A nanobody against the FAD assembly factor SdhE

The site on SdhE, an FAD assembly factor from Pseudomonadota, posed a problem of mixed chemistry. Its mostly helical surface set valine, leucine and proline among acidic and basic side chains, so a binder had to cover nonpolar patches while accommodating the charges beside them.

The target sequence: MINHDDHNRMRWASRRGLLELDLFLEDFVANAYPALGDDMKALYKQLMGEADQDLFEWLMGRSQPDESLKPIVEVIRVHKKAQGRL

The starting nanobody: QVQLVETGGGLVQPGGSLRLSCTASGFTFSDHFMHWVRQAPGKGLEWLSGIDDKRGEEFYADSVKGRFTISRDNAKNTLYLQMNSLQPDDTAVYFCAKLAKRGYGGDEDYWGQGTQVTVSS

Co-folded model of the target and the binder:
Amino acid sequence: MINHDDHNRMRWASRRGLLELDLFLEDFVANAYPALGDDMKALYKQLMGEADQDLFEWLMGRSQPDESLKPIVEVIRVHKKAQGRL
Amino acid sequence: QVQLVETGGGLVQPGGSLRLSCTASGFTFSDHFMHWVRQAPGKGLEWLSGIDDKRGEEFYADSVKGRFTISRDNAKNTLYLQMNSLQPDDTAVYFCAKLAKRGYGGDEDYWGQGTQVTVSS
């Protein structure tokens, strides 16, 4: 069962206003986030608190986040690259 | 050349179990976060599970948590997915995947060809 309040909050938090970031985050939060387990959702919420420049560098693969955030960054990148396979 | 080859799929009755294997070659397997994803008929790709390279920490989509277990054997360059309590809506092609650690220098994303899992009475 999708928690609509939580999902709406994360969709709002995910709109960063930068084209490159929005290309990673908009579809993920709409279509993949609701199916994440609670611990991965907690990591996503934590990730949304990071600076846009850091998010961009991590999602582009140009640097690595702290080990605690690496799993959620990996999953977002898998989701984006899976869209390219389709 | 990098290869990821999934095996272990097949036909199983509801409530049954299967163990998938993904054998990796052409890269340093132990250095990569590894993923399982699936594609049900007529659906997009769904991420299921991942296992990190440093501590072996396991991550799961809500739909499979408690039923599926990811593991890895770095000595055999093999990723596993133990699937229990299978239901008809688990029917899909299952893929393993790795992402490049860096965007430069010849490291690339790779996906296997997939293995079919069919859960049907």
């Amino acid at each position: 069962m999708i928690n609509h309040d939580d999902h709406n909050r994360m969709r709002w938090a995910s709109r960063r206003g930068l084209l490159e970031l929005d290309l990673f985050l908009e579809d993920f939060v709409a279509n993949a986030y609701p199916a994440l387990g609670d611990d991965m959702k907690a990591l996503y919420k934590q990730l949304m608190g990071e600076a846009d420049q850091d998010l961009f560098e991590w999602l582009m693969g140009r640097s690595q986040p702290d080990e605690s955030l690496k799993p959620i960054v990996e999953v977002i990148r898998v989701h984006k690259k899976a869209q390219g396979r389709l | 050349q990098v290869q990821l080859v999934e095996t272990g799929g097949g036909l199983v009755q509801p409530g049954g179990s299967l163990r998938l294997s993904c054998t990796a070659s052409g890269f340093t397997f132990s250095d990569h976060f590894m993923h399982w994803v699936r594609q049900a008929p007529g659906k997009g790709l769904e991420w299921l599970s991942g296992i990190d390279d440093k501590r072996g920490e396991e991550f799961y989509a809500d739909s499979v948590k408690g039923r599926f277990t990811i593991s890895r054997d770095n000595a055999k360059n093999t990723l596993y997915l133990q699937m229990n309590s299978l239901q008809p809506d688990d029917t899909a092609v299952y893929f393993c995947a790795k992402l490049a650690k860096r965007g430069y220098g010849g490291d690339e994303d790779y996906w296997g060809q997939g293995t079919q899992v069919t859960v049907s009475s």

Nothing here was measured: the structures were predicted, and each effect came from comparing the computed interfaces. Residues are numbered sequentially along each chain, without an antibody numbering scheme.

In the starting model, the nanobody used its framework as well as its binding loops, the CDRs. Framework Trp47 lay against the target's Leu36 and Val75, while Leu45 and Trp111 covered the region around the target's Ala82. Each candidate made one replacement in the parent, the best design up to that point, and was judged against it.

1. D53E, in CDR2, was predicted to bind better. Aspartate had formed a salt bridge with the target's Lys70, and glutamate kept it. The extra methylene may have let the charges meet more comfortably, although the contacts alone did not explain the gain. This candidate became the parent.

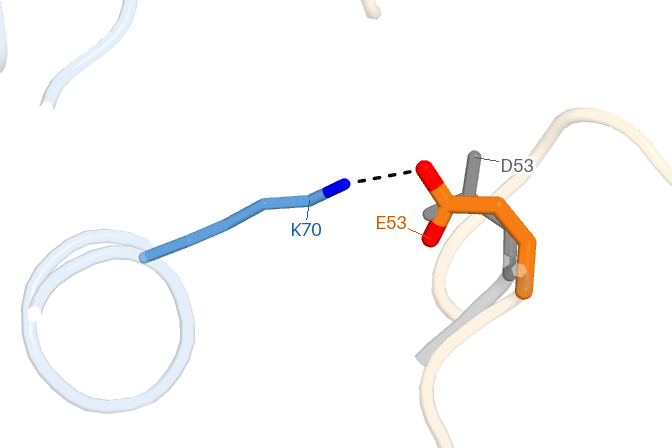
D53E beside the target's Lys70, with the old side chain gray, the new one orange and target residues blue, as throughout the close-ups. In every panel, a dashed line is a polar contact in that particular model; only those that persist from model to model count as bonds in the text.

2. F33L, in CDR1, reduced predicted binding. Leucine touched the target's Pro71 and Glu74, as phenylalanine had, but probably covered them less fully than the flat ring. Elsewhere, the binder's Glu53 came near the like charge of the target's Glu67, and its Lys65 lost a salt bridge to the target's Asp39. Phe33 stayed.

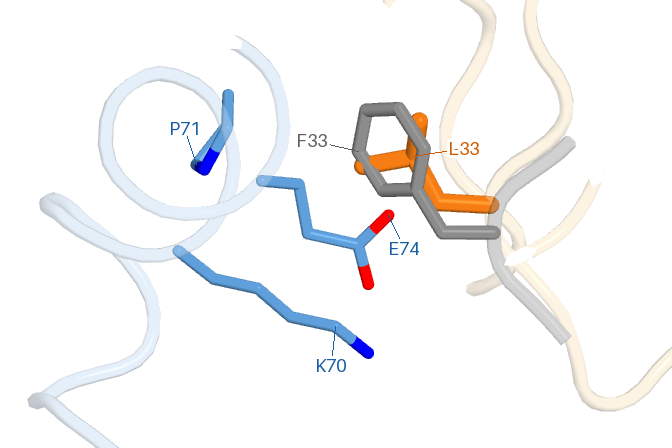
F33L with the target's Lys70, Pro71 and Glu74.

3. F33I was predicted to be strongly deleterious. The nanobody could no longer be placed reliably on SdhE, leaving no new contacts to interpret. Isoleucine branches close to the backbone and may have been a poor substitute for a ring lying on the target's Pro71 and Glu74. The parent was retained.

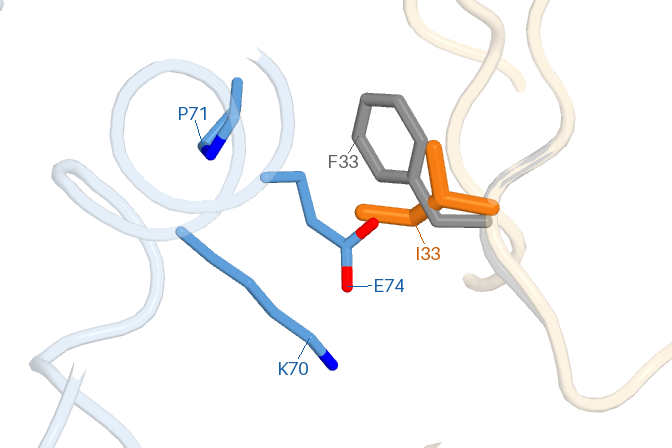
F33I near the target's Lys70, Pro71 and Glu74.

4. G103A, in CDR3, improved predicted binding. Both residues only grazed the target's Gly61, so the contacts offered no clear reason. Alanine allows fewer backbone conformations than glycine and perhaps steadied the loop. Ala103 was carried forward alongside Glu53.

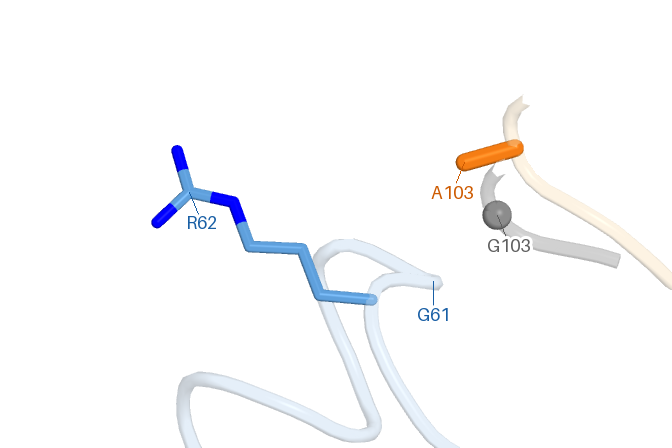
G103A with the target's Gly61 and Arg62.

5. D109Y, also in CDR3, was predicted to bind far worse. Aspartate had rested against the target's Lys81 and formed a salt bridge with it, whereas the tyrosine candidate gave no trustworthy complex. Lost charge, added bulk or both could have been responsible. The replacement was dropped.

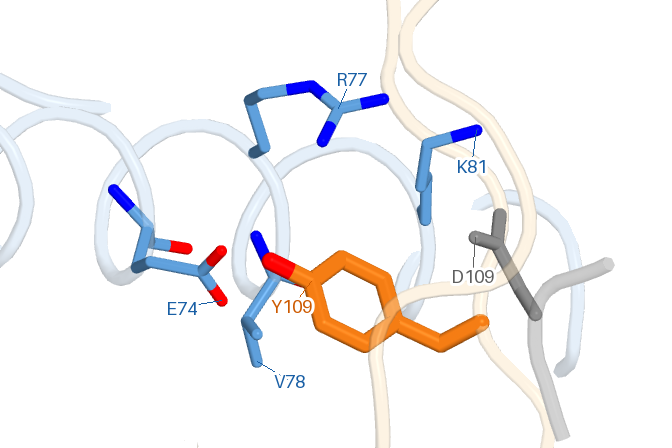
D109Y overlaid on the parent's pose, with the target's Glu74, Arg77, Val78 and Lys81.

6. H35R, in CDR1, was predicted to be very harmful. Histidine had made a hydrogen bond to the target's Glu74 while nestling against that residue and Val78. Arginine can pair with glutamate in principle, but no dependable binding arrangement emerged, suggesting that its long, charged side chain did not suit this space. His35 remained.

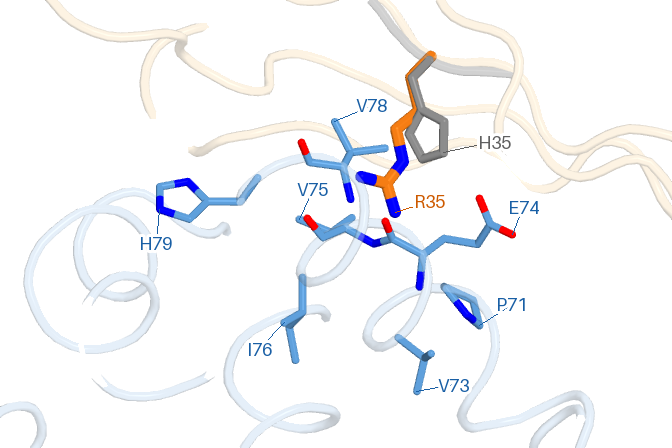
H35R overlaid on the parent's pose, among target residues including Pro71, Glu74, Val75 and Val78.

7. L99D, in CDR3, sharply reduced predicted binding. Leucine had lain against the target's Arg77, Val78 and Lys81, and with aspartate the nanobody's placement became uncertain. Despite the positive charges nearby, the relevant surface was probably nonpolar, formed by valine and the hydrocarbon stems of arginine and lysine. Leu99 was kept.

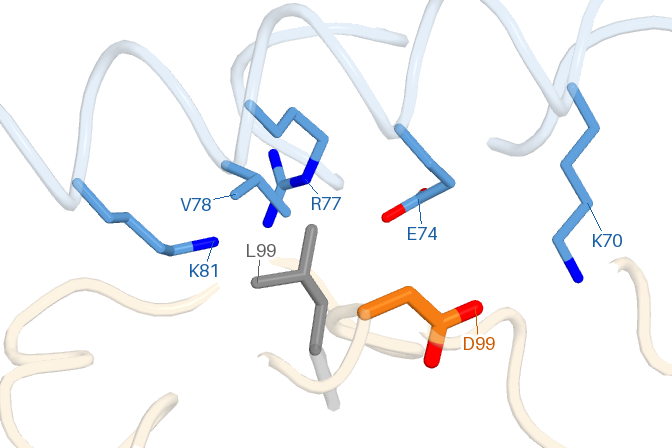
L99D with the target's Lys70, Glu74, Arg77, Val78 and Lys81.

8. F33I, now in the parent carrying Ala103, was again predicted to bind far worse. This time the model could be interpreted: isoleucine touched the target's Lys70 and Glu74 but lacked phenylalanine's contact with Pro71. Since leucine had reached that proline and still fallen short, the ring's breadth and shape probably mattered too. The parent stood.

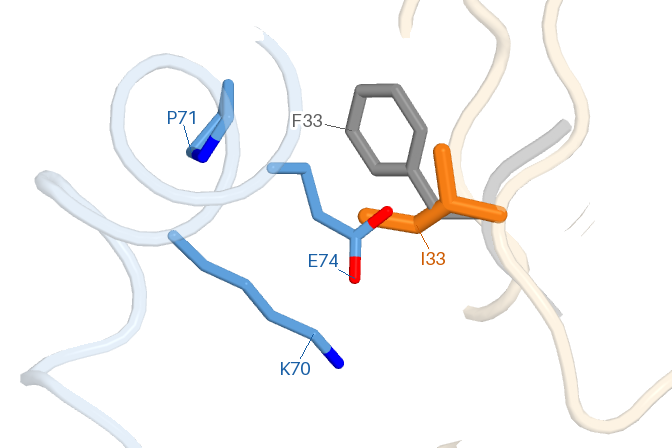
F33I in the Ala103 background, beside the target's Lys70, Pro71 and Glu74.

9. D109E was predicted to be strongly deleterious. Glutamate still leaned on the target's Lys81, but the salt bridge was gone, perhaps because the longer side chain misplaced the charge. The binder's Trp111 also lost contact with that lysine, and its Lys65 lost the bridge to the target's Asp39. New packing by the binder's His35, Leu99 and Ala103, on the target's Val75, Glu74 and Gly61 respectively, evidently did not compensate. Asp109 stayed.

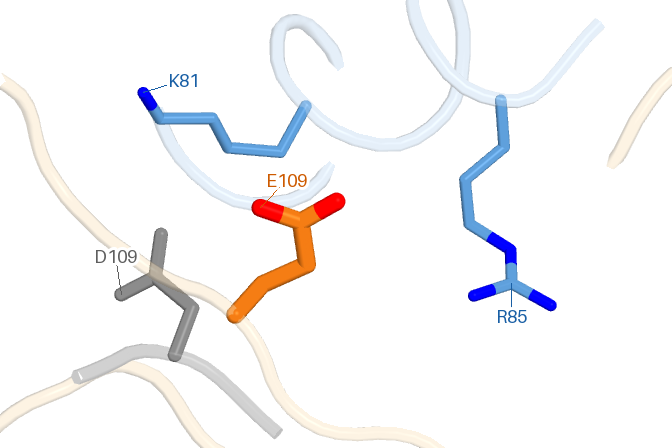
D109E with the target's Lys81 and Arg85.

10. K54V, in CDR2, was predicted to be harmful. Lysine had lain along the target's Glu67, which valine scarcely reached. A long, positively charged side chain was presumably the better neighbor for that acid, and Lys54 was retained.

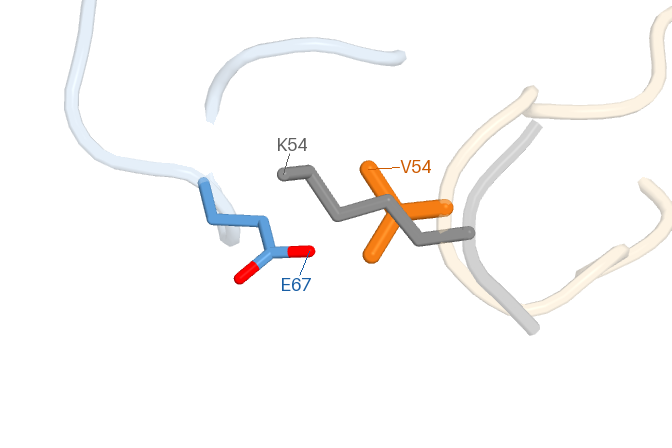
K54V beside the target's Glu67.

11. R102Y, in CDR3, was predicted to be beneficial. Arginine had found no consistent partner, whereas tyrosine settled against Ser63 and Gln64 in a target loop. The binder's Ala103 also gained packing against the target's Gly61, and backbone hydrogen bonds appeared from its Tyr60 and Ala100 to the target's Gly37 and Arg77, respectively. The rigid ring may have helped seat the wider interface. This candidate became the parent.

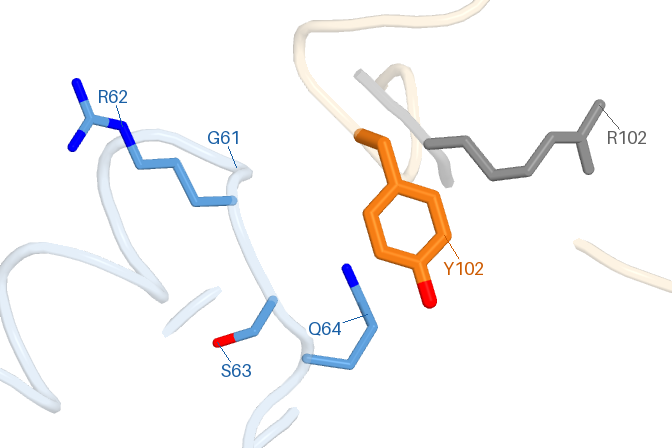
R102Y with the target's Gly61, Arg62, Ser63 and Gln64.

12. H35K greatly reduced predicted binding. Like arginine, lysine left the complex without a reliable model. Together these results suggested that a positive charge near the target's Glu74 could not replace a compact ring that both hydrogen-bonded to it and covered Val78. The replacement was discarded.

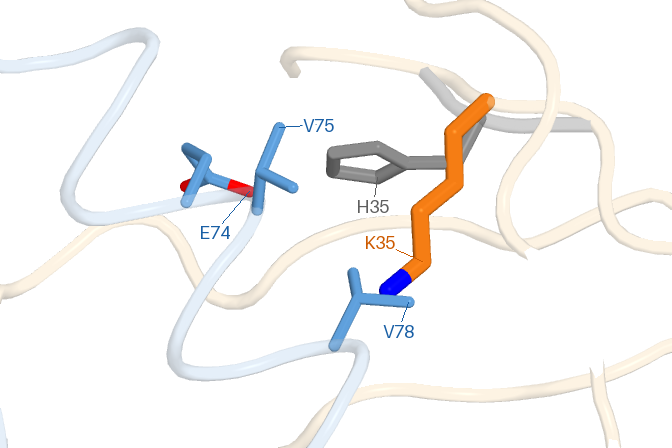
H35K overlaid on the parent's pose, with the target's Glu74, Val75 and Val78.

13. D109E, now in the parent carrying Tyr102, was predicted to bind worse. Glutamate again touched the target's Lys81 without a salt bridge. The binder's Glu108 took up that pairing, possibly softening the loss, but its Lys65 no longer bridged to the target's Asp39, and its Ala100 lost the hydrogen bond to the target's Arg77. Aspartate was kept.

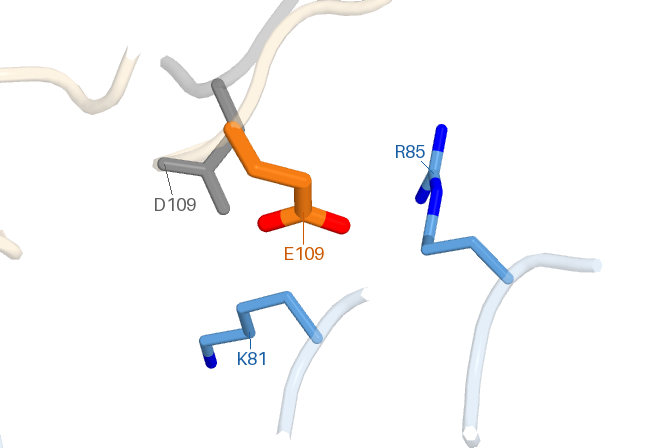
D109E in the Tyr102 background, near the target's Lys81 and Arg85.

14. F59R, in CDR2, left predicted binding essentially unchanged. Arginine preserved phenylalanine's contacts with the target's Met40 and Pro71 and added a salt bridge to Asp39. That attraction may have been offset by losing the ring or by the cost of stripping water from the charges. The parent kept Phe59.

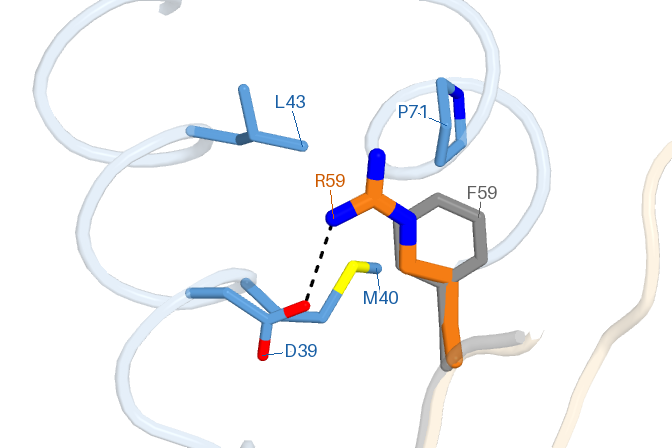
F59R with the target's Asp39, Met40, Leu43 and Pro71.

15. Y104P, in CDR3, was predicted to be roughly neutral. Tyrosine had rested on the target's Arg62, while proline made no lasting contact. The binder's Tyr102 gained packing on the target's Gly61, Pro65 and Val73, but its Tyr60, Ala100 and Lys101 lost their backbone hydrogen bonds across the interface. Gains and losses apparently balanced, and Tyr104 stayed.

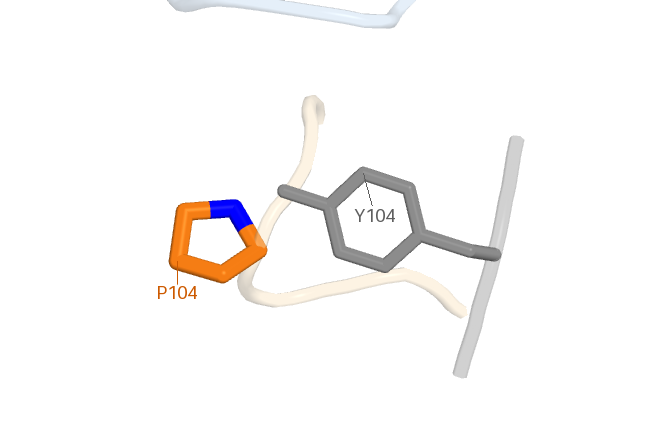
Y104P, with the parent overlaid on the candidate's pose and no target residue near enough to draw.

16. L99E was predicted to bind far worse. As with aspartate, no credible placement was found. Glutamate's extra length did not rescue an acid here, supporting the inference that the target's Arg77, Val78 and Lys81 presented a nonpolar surface to this position. The parent was unchanged.

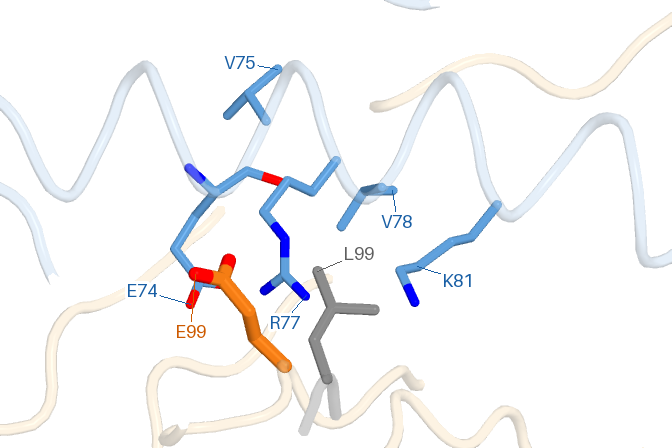
L99E overlaid on the parent's pose, with the target's Glu74, Val75, Arg77, Val78 and Lys81.

The best design was candidate 11, carrying D53E/R102Y/G103A. It was predicted to bind far better than the start, and its interface was modelled with confidence.

Its sequence: QVQLVETGGGLVQPGGSLRLSCTASGFTFSDHFMHWVRQAPGKGLEWLSGIDEKRGEEFYADSVKGRFTISRDNAKNTLYLQMNSLQPDDTAVYFCAKLAKYAYGGDEDYWGQGTQVTVSS

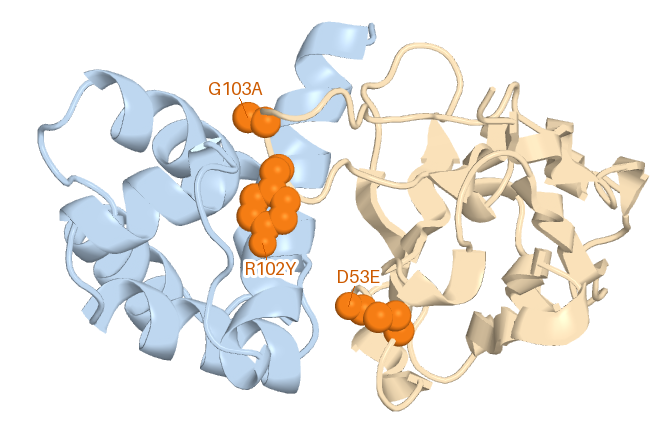
The final complex, with SdhE pale blue, the nanobody pale orange and the side chains of D53E/R102Y/G103A as orange spheres.

Along the target helix bearing Pro71, Glu74, Val78 and Lys81, the predictions favored a closely fitted set of binder residues: an aromatic ring at 33, a compact, hydrogen-bonding histidine at 35, a nonpolar leucine at 99 and a short acid at 109. Framework Leu45, Trp47 and Trp111 added packing, though they were never varied.

Around that core, the models preferred glutamate at 53 for the target's Lys70, lysine at 54 for its Glu67, and tyrosine at 102 with alanine at 103 for its loop from Gly61 to Gln64. Binder positions 59 and 104 each tolerated the replacement tried. The predictions argued against aliphatic substitutes at 33, long bases at 35, valine at 54, acids at 99 and larger side chains at 109. On this surface, an opposite charge nearby was not enough to justify giving up a side chain that already fitted.